# Side-chain swaps in a minibinder against a Burkholderiales NAD(P)-binding domain-containing protein

Target sequence: MECSPMKLALLGTGLMGAPMTRRLCAAGLDVTVWNRTRAKAEALAPAGARVADTPEAAVRTAELVITMLEHGDIVEELLFAHGLADTLPRGALLVDMSSIRPAQARAHAAALAERGVAISWQRVGQAVRKQQLLHDVAVLEHR

Starting binder: DDIEILIEIFILLLLKYKDNPEELALIIKLLAKVFKKLRKEFGDDDDDEVTVTVYVFTENGIIVFEVSIEDLEEEE

Modelled complex:
């Protein structure tokens, strides 16, 4: 009997997304891809990727969504105009690896909070190690 | 090819630990290091400050992780 299938969606099949998709398919993962230029996503079907017509279709059952898009305007369009915040399954991860500026990422989170989504921030890096340690101690009290 | 294997491993780890904030933060940091090396290989000469942002969609809301790629070079 199969393990639970891990369904991935990869949005953006350009220079970095295409080789990543091929590797994930070769590893036997269930990968659905979408790209604004559909031909780039269709080029990955021989590697085993499923090609979605829309970003919503790609993510509807995904446990992990990876975005590798050319700039943050496309990420903003996906989150709010396409409603990915409402479409993504509960428990899913959206990993945005697009070239996005920190201020733009914070604006996206603020917009999600205005829609009634509870937002908690964790900044990972050198600054996070000191300030986040105090917050992590509070979280660890539940252990 | 080593980079692709690392990405595969980190994606599997992300799925496994998505409900564990401390482990998730470490995995995201390591993934961002791999992503930075991948950008260098493809000749991306964009010097703008960039980040890797991860949104975790939980039943209680969204946890947002932000990783500055520049900070990662110092830690190797």
């Amino acid at each position: 009997m199969e393990c639970s299938p891990m369904k991935l969606a990869l949005l953006g099949t350009g220079l970095m997304g295409a080789p990543m998709t091929r590797r994930l398919c070769a590893a036997g993962l269930d990968v659905t891809v979408w790209n604004r230029t559909r031909a780039k996503a269709e080029a990955l079907a021989p590697a085993g990727a499923r090609v979605a017509d829309t970003p919503e279709a790609a993510v509807r059952t995904a446990e992990l969504v990876i975005t590798m898009l050319e700039h943050g305007d496309i990420v903003e369009e996906l989150l709010f105009a396409h409603g990915l915040a409402d479409t993504l399954p509960r428990g899913a991860l959206l990993v945005d690896m697009s070239s996005i500026r920190p201020a733009q990422a914070r604006a996206h989170a603020a917009a999600l909070a205005e829609r009634g989504v509870a937002i908690s921030w964790q900044r990972v890096g050198q600054a996070v190690r000191k300030q986040q340690l105090l917050h992590d101690v509070a979280v660890l009290e539940h252990r | 090819d080593d980079i692709e294997i690392l990405i595969e491993i980190f994606i599997l780890l992300l799925l496994k630990y998505k409900d564990n904030p401390e482990e998730l933060a470490l995995i995201i940091k390591l993934l961002a290091k791999v992503f930075k090396k991948l950008r260098k290989e493809f000749g991306d000469d964009d010097d703008d400050e960039v980040t890797v942002t991860v949104y975790v969609f939980t039943e209680n809301g969204i946890i947002v992780f932000e990783v500055s790629i520049e900070d990662l070079e110092e830690e190797e």

All structures and outcomes here are computed predictions, and none has been confirmed by experiment.

## 1. L15F + E66V

Binder L15 rests against target M6 and L64. Binder E66 forms a salt bridge with target R106, touches W121 and makes backbone hydrogen bonds to Q122 and V124.

The prediction for this pair is a probable gain in affinity, and the variant becomes the template. F15 meets target M6 and E63, while V66 keeps only W121. Valine suits a strand and phenylalanine offers more nonpolar surface, which may outweigh the lost polar bonds, but neither swap can be credited alone.

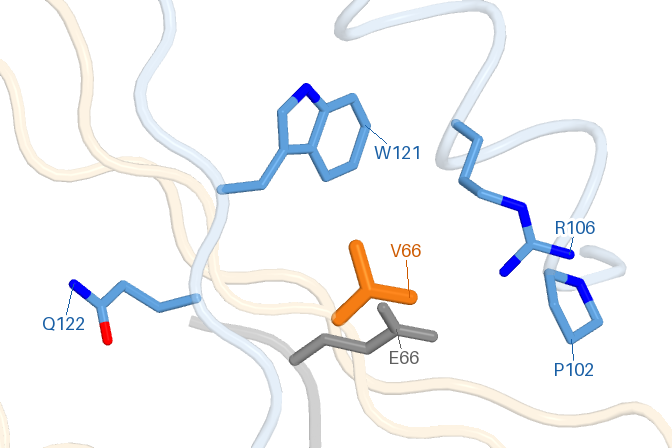
E66V near target R106, W121 and Q122, with the old side chain gray, the new one orange and target residues blue. Here and below, any dashes link polar atoms that lie close in one sampled model; a bond that most other predictions lack is treated as absent in the text.

## 2. I5V + L14P + V52M + V54P

In the binder's first helix, I5 touches target R23 and L14 touches V95. In its first strand, V54 also meets target V95, while V52 only grazes V95 and D96.

Predicted binding is greatly diminished, and no reliable pose emerges. Proline lacks an amide hydrogen and restricts the backbone, so it probably disrupts both helix and strand.

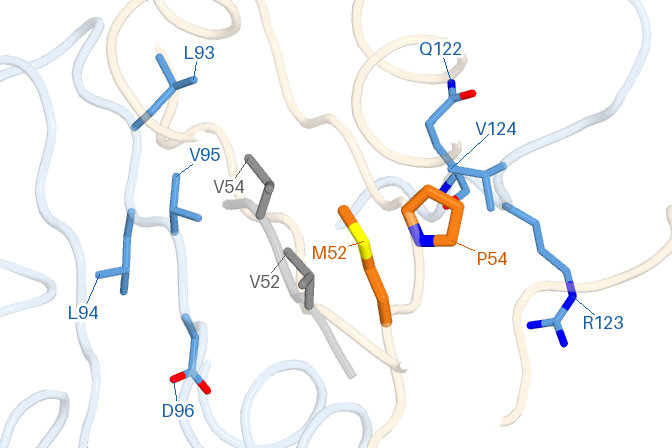
V54P and V52M laid onto the template's pose, near target L93, L94, V95 and D96.

## 3. F10Y + Y17W + K18Y + E75M

Binder Y17 hydrogen-bonds to target D136, and binder K18 touches target L93 and bonds to the G91 backbone. Binder F10 and E75 merely brush target V137 and Q126, respectively.

With these swaps in place, modelled binding is far weaker than the template's. None of the new residues holds a steady contact, and binder K16 loses its salt bridge to target D136. Bulkier rings may fit poorly at this polar edge.

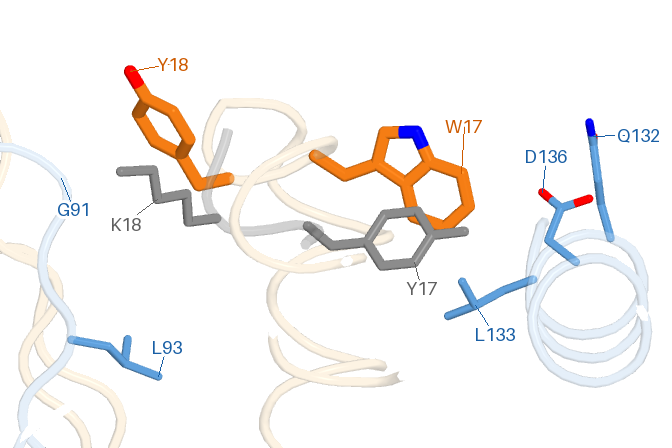
Y17W and K18Y near target G91, L93 and D136.

## 4. F42W + V54A

Binder F42, in the second helix, lies against target L15 and M16. Binder V54 covers target V95.

The likely result is a loss in predicted affinity. W42 keeps its partners and adds target P19, but A54 hardly reaches L93, L94 or V95. Alanine's poorer packing and weaker strand preference plausibly cost more than the larger ring gains.

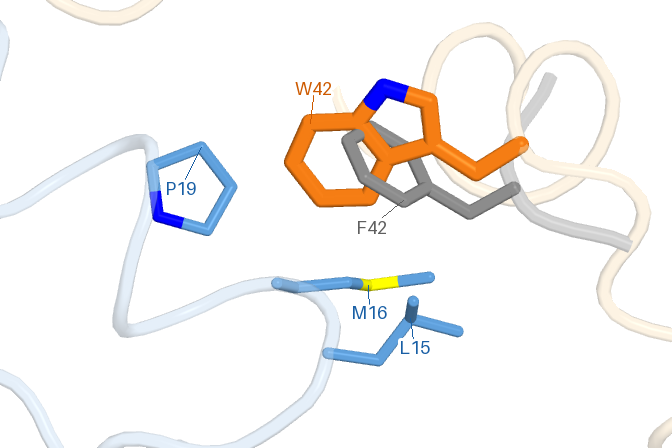
F42W beside target L15, M16 and P19.

## 5. E8M + L30A + F35M + E59R

Binder E8 touches target R23 and L24 and forms a salt bridge with R143. Binder F35 sits among target M16, M68 and M97. Binder E59 grazes target R90, and binder L30 has no steady partner.

Computed binding is diminished. M8 gives up the salt bridge, M35 loses target M68, and R59 brings a positive charge close to target R90. Poorer charge matching and looser packing could both contribute.

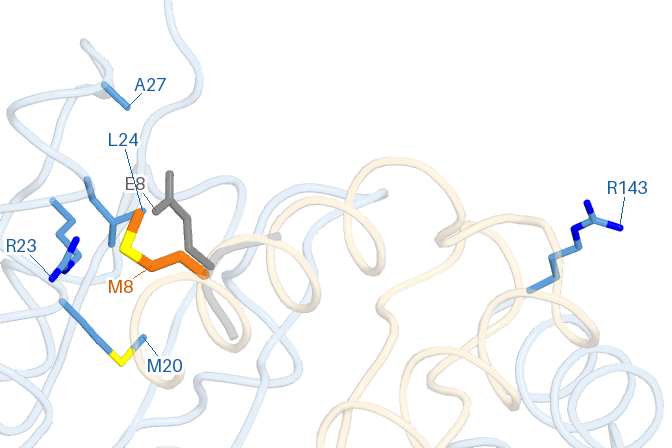
E8M near target R23, L24 and R143.

## 6. Y55H + E59L

Binder Y55 pairs its backbone with target L94 and lays its ring against L94 and L112. Binder E59 lies at the fringe of target R90.

With both swaps, expected binding is much weaker than the template's, and the binder docks differently. H55 only skims target A105, while L59 meets L79 and F80. The smaller, more polar histidine may fail to anchor the strand, or the leucine may favor another site.

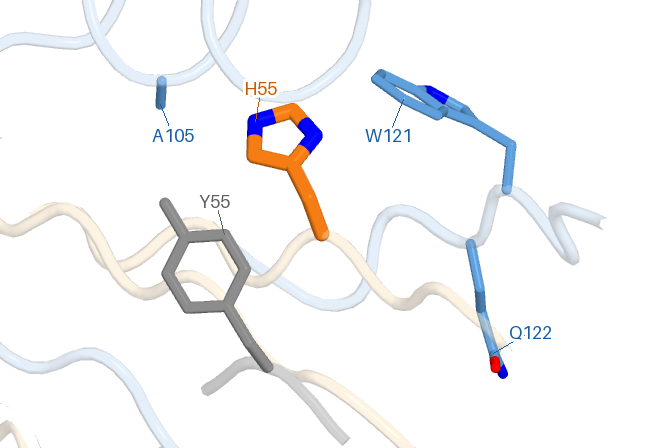
Y55H with the old binder laid onto the new pose, near target A105, W121 and Q122.

## 7. V52N + T53N

In the first strand, binder V52 lightly touches target V95 and D96, and binder T53 pairs with the D96 backbone.

The forecast is a large loss in affinity. Yet N52 bonds to the backbone of target D96 and S98, and N53 keeps the pairing and adds A105. These contacts do not explain the loss. Asparagine favors strands less than the β-branched valine and threonine do, which may matter more.

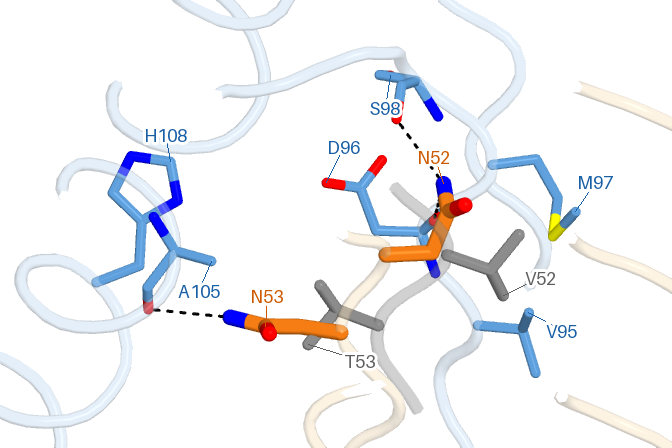
T53N and V52N near target D96, S98 and A105.

## 8. K29E + L30A + I62D + F65Y

In the second strand, binder I62 contacts target V117 and I119 and pairs with the backbone of A118 and S120, while binder F65 touches target Q122. Binder K29 meets target V124 and bonds to the G125 backbone. Binder L30 has no lasting contact.

Modelled binding falls sharply, leaving no trustworthy pose. I62D is a likely cause, since burying a carboxylate against nonpolar side chains is costly, although the other swaps may contribute.

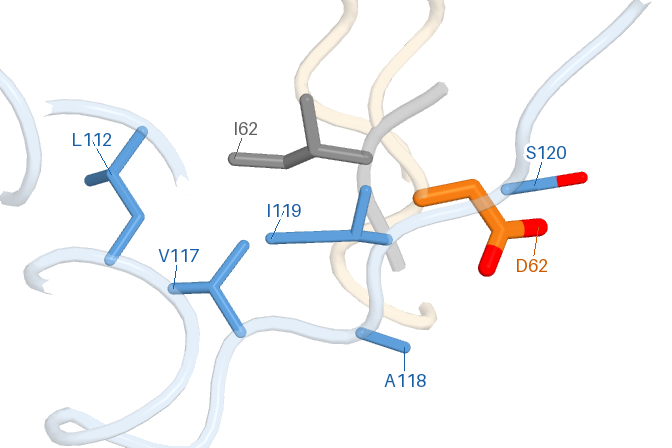
I62D beside target V117, A118, I119 and S120.

## 9. E22K + L31K + E49K + F57L

Binder L31 touches target M97. Binder F57 contacts target A85, L88 and A92 and pairs with the G91 and A92 backbone. Binder E22 grazes target V128, and binder E49 grazes target I100, R101 and P102.

With this set in place, predicted binding is far weaker, and the binder cannot be placed with confidence. K31 would put a charge against target M97, and K49 a like charge near R101. Either could be responsible, so the effect of F57L stays unknown.

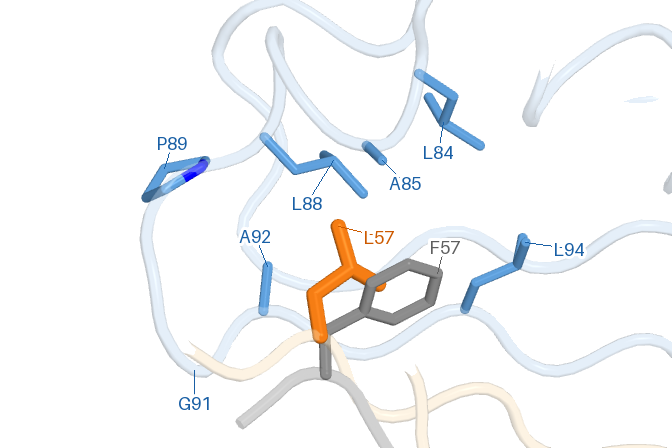
F57L near target A85, L88, G91 and A92.

## 10. R39E + Y55F

Binder R39 touches target M16 and hydrogen-bonds to S99. Binder Y55 lies against target L94 and L112.

The prediction is a steep drop in affinity. Both new residues keep the old contacts, and F55 adds target L79. Elsewhere, the salt bridge from binder E8 to target R143 disappears. The local contacts leave so large a drop unexplained, and either the charge reversal or the missing hydroxyl could matter.

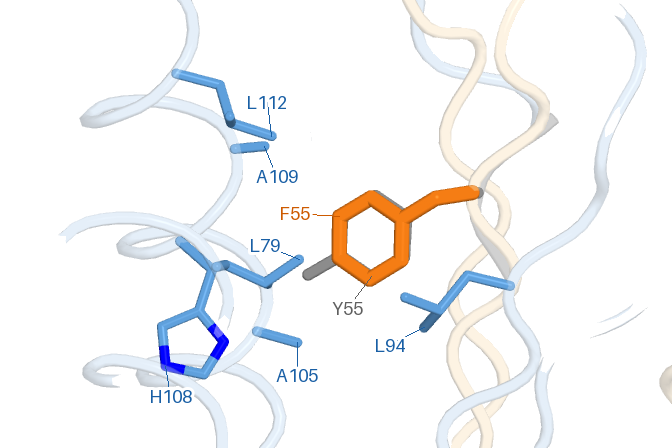
Y55F among target L79, L94 and L112.

## 11. E4L + I7M + E49L + F57I

Binder E4 forms a salt bridge with target R23, and binder I7 touches target M20. Binder E49 skirts target I100, R101 and P102, while binder F57 rests on target A85, L88 and A92.

Predicted binding is greatly enhanced, and this variant becomes the template. L4 spreads across target P19, M20 and R23, and M7 reaches both M20 and M97. L49 settles against target I100 and R101, and nearby binder D48 gains a salt bridge to R101. I57 keeps the backbone pairing and touches target L88, R90 and A92. Broader nonpolar coverage probably helps, though no single swap is isolated.

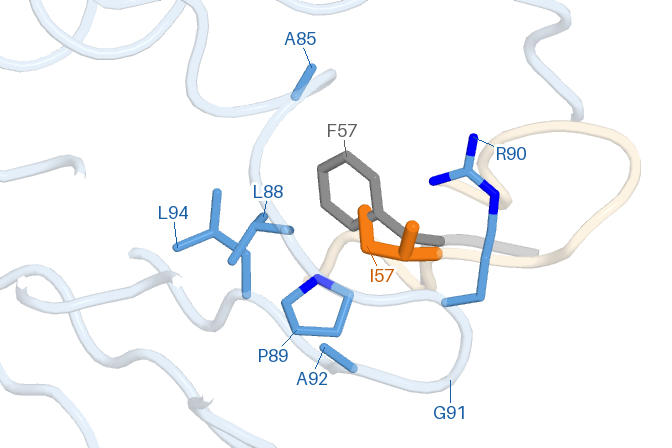
F57I near target L88, R90, G91 and A92.

## 12. I5E + D46G + D48Y + V64W

Binder I5 touches target R23, and binder D46 and D48 form salt bridges with target R101. Binder V64 fits against target A109, I119 and W121 and pairs with the S120 and Q122 backbone.

With these swaps, computed binding is far weaker than the template's. Both salt bridges vanish, and E5 scarcely reaches target R23. W64 meets target A109 and L112 but loses the backbone pairing, suggesting that its ring pries the strands apart.

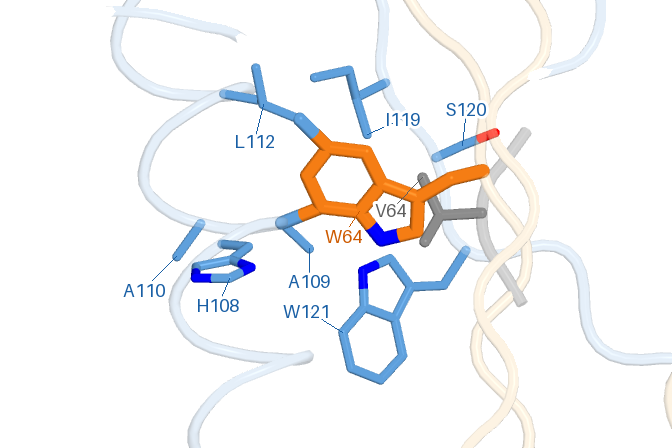
V64W near target A109, L112, I119 and W121.

## 13. L14Y + K18I + V64F + D71N

Binder L14 touches target V95, and binder K18 bonds to the target G91 backbone. Binder V64 sits against target A109, I119 and W121, and binder D71 brushes target V124.

Affinity is expected to fall heavily, and no dependable pose is found. As in variant 12, an aromatic ring at binder position 64 may be too large, though Y14 could also crowd the interface.

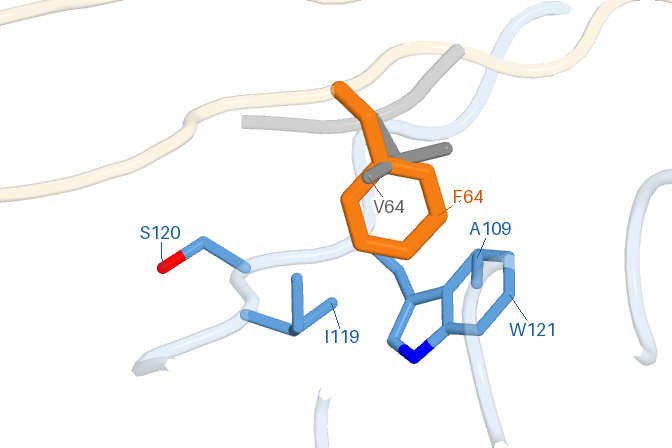
V64F laid onto the template's pose, near target A109, I119 and W121.

## 14. L12K + F35M + D48R + V56E

Binder L12 contacts target M6 and L29, and binder F35 contacts target M16 and M97. Binder D48 forms a salt bridge with target R101, and binder V56 touches target L93.

Modelled binding is greatly diminished. M35 and E56 keep their partners, but K12 largely withdraws and R48 leaves target R101. Charges on nonpolar patches and a reversed salt-bridge partner probably share the blame.

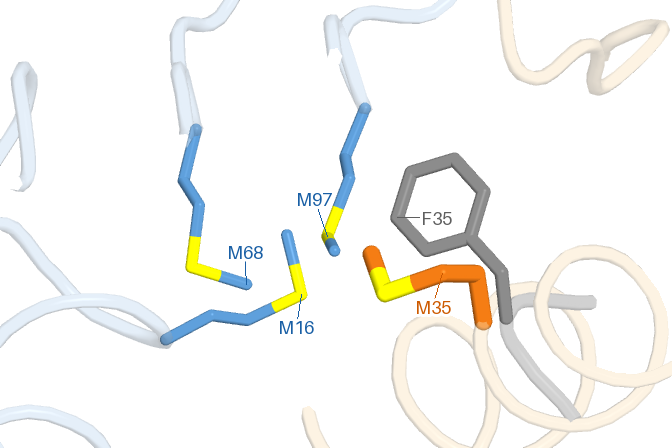
F35M near target M16, M68 and M97.

## 15. I5R + E59P

Binder I5 lies against target R23, and binder E59, in a loop, touches target R90.

With this pair in place, predicted binding is about the same as the template's, and the template is retained. P59 still touches target R90. R5 bonds to the backbone of target L140, E141 and R143, perhaps offsetting its repulsion from R23. Unlike the helix and strand prolines of variant 2, this one falls in a loop, which may explain why it is tolerated.

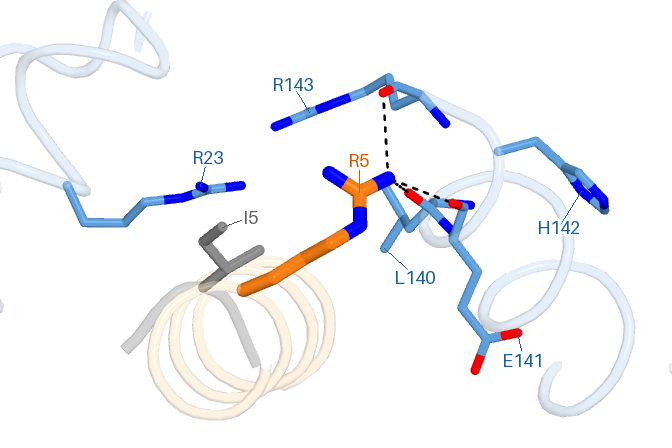
I5R near target R23, L140, E141 and R143.

## 16. F35K + L38F

Binder F35 contacts target M16 and M97, and binder L38 also touches target M16.

The outlook is a probable loss in computed affinity. F38 keeps target M16. K35 leaves it, staying against M97 and hydrogen-bonding to the M97 backbone and to S99. These bonds may not repay the loss of an aromatic ring among methionines.

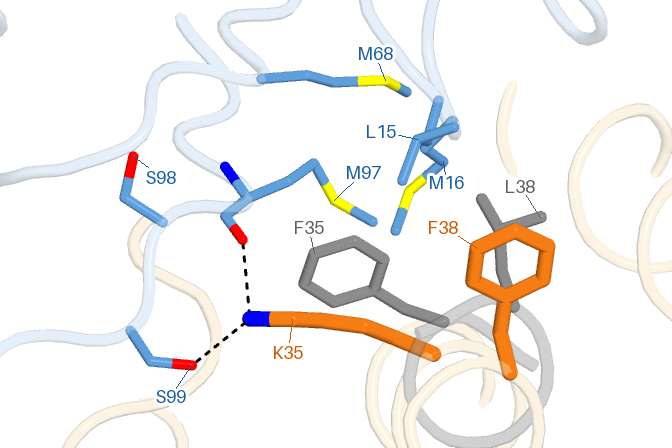
F35K and L38F near target M16, M97 and S99.

## 17. L4K + A25E + L38M + R39E

Binder L4 covers target P19, M20 and R23, and binder A25 touches target V124. Binder L38 and R39 both meet target M16, with R39 also bonding to S99.

Predicted binding is sharply diminished. K4 shifts to target A26 and A27, M38 moves to M20, and E39 loses the S99 bond, while E25 stays on V124. Repulsion between K4 and target R23 may displace the first helix. R39E also appears in variant 10, making it suspect, but it is never tested alone.

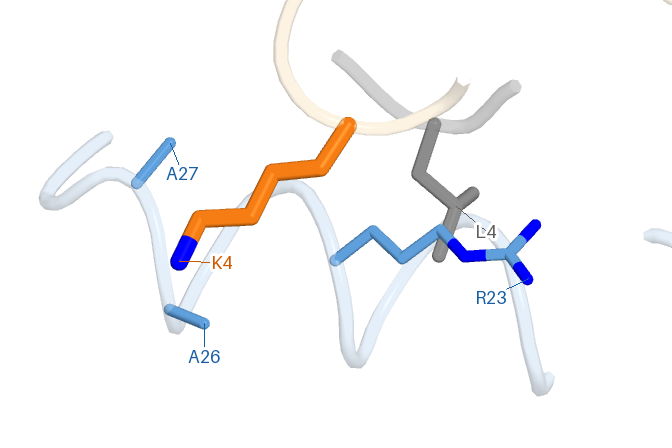
L4K with the old binder laid onto the new pose, near target R23, A26 and A27.

## The final design

Variant 11 is the best overall. It carries E4L + I7M + L15F + E49L + F57I + E66V, has a confidently modelled interface and is predicted to bind far better than the starting binder.

Final sequence: DDILILMEIFILLLFKYKDNPEELALIIKLLAKVFKKLRKEFGDDDDDLVTVTVYVITENGIIVFVVSIEDLEEEE

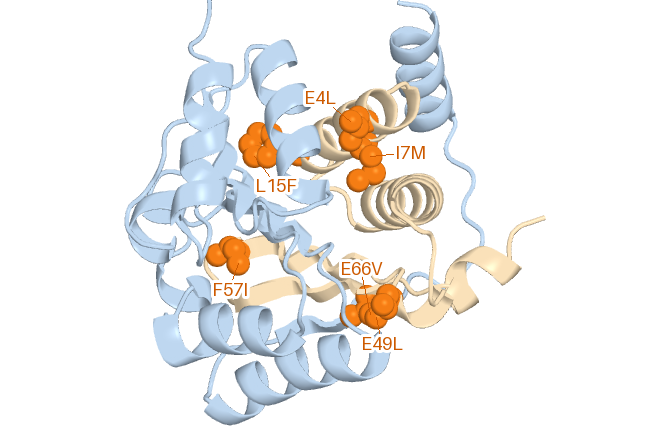
The final complex, with the target pale blue, the binder pale orange and side chains that differ from the start as orange spheres.

## What the target wants

Because every variant combines swaps, preferences at single positions are inferences. The predictions favor two binder strands paired with the target backbone, at G91 to D96 and A118 to Q122. Along these strands they favor β-branched residues at binder positions 52 to 54, 57, 62 and 64, and tyrosine at 55.

On the helices, they favor nonpolar side chains: binder L4 and M7 over target M20, binder L12 and F15 near target M6, and binder L31, F35, L38 and F42 around target M16 and M97. At the edges, they favor acidic binder residues 8, 46 and 48 opposite target R23 and R101, binder L49 against target I100, and keeping binder K16, Y17, K18 and R39. Binder positions 5 and 59 appear more tolerant.

The predictions disfavor proline within helices or strands, aromatic bulk at binder position 64, charges on nonpolar patches, and extra hydrogen bonds gained at the expense of packing or strand preference.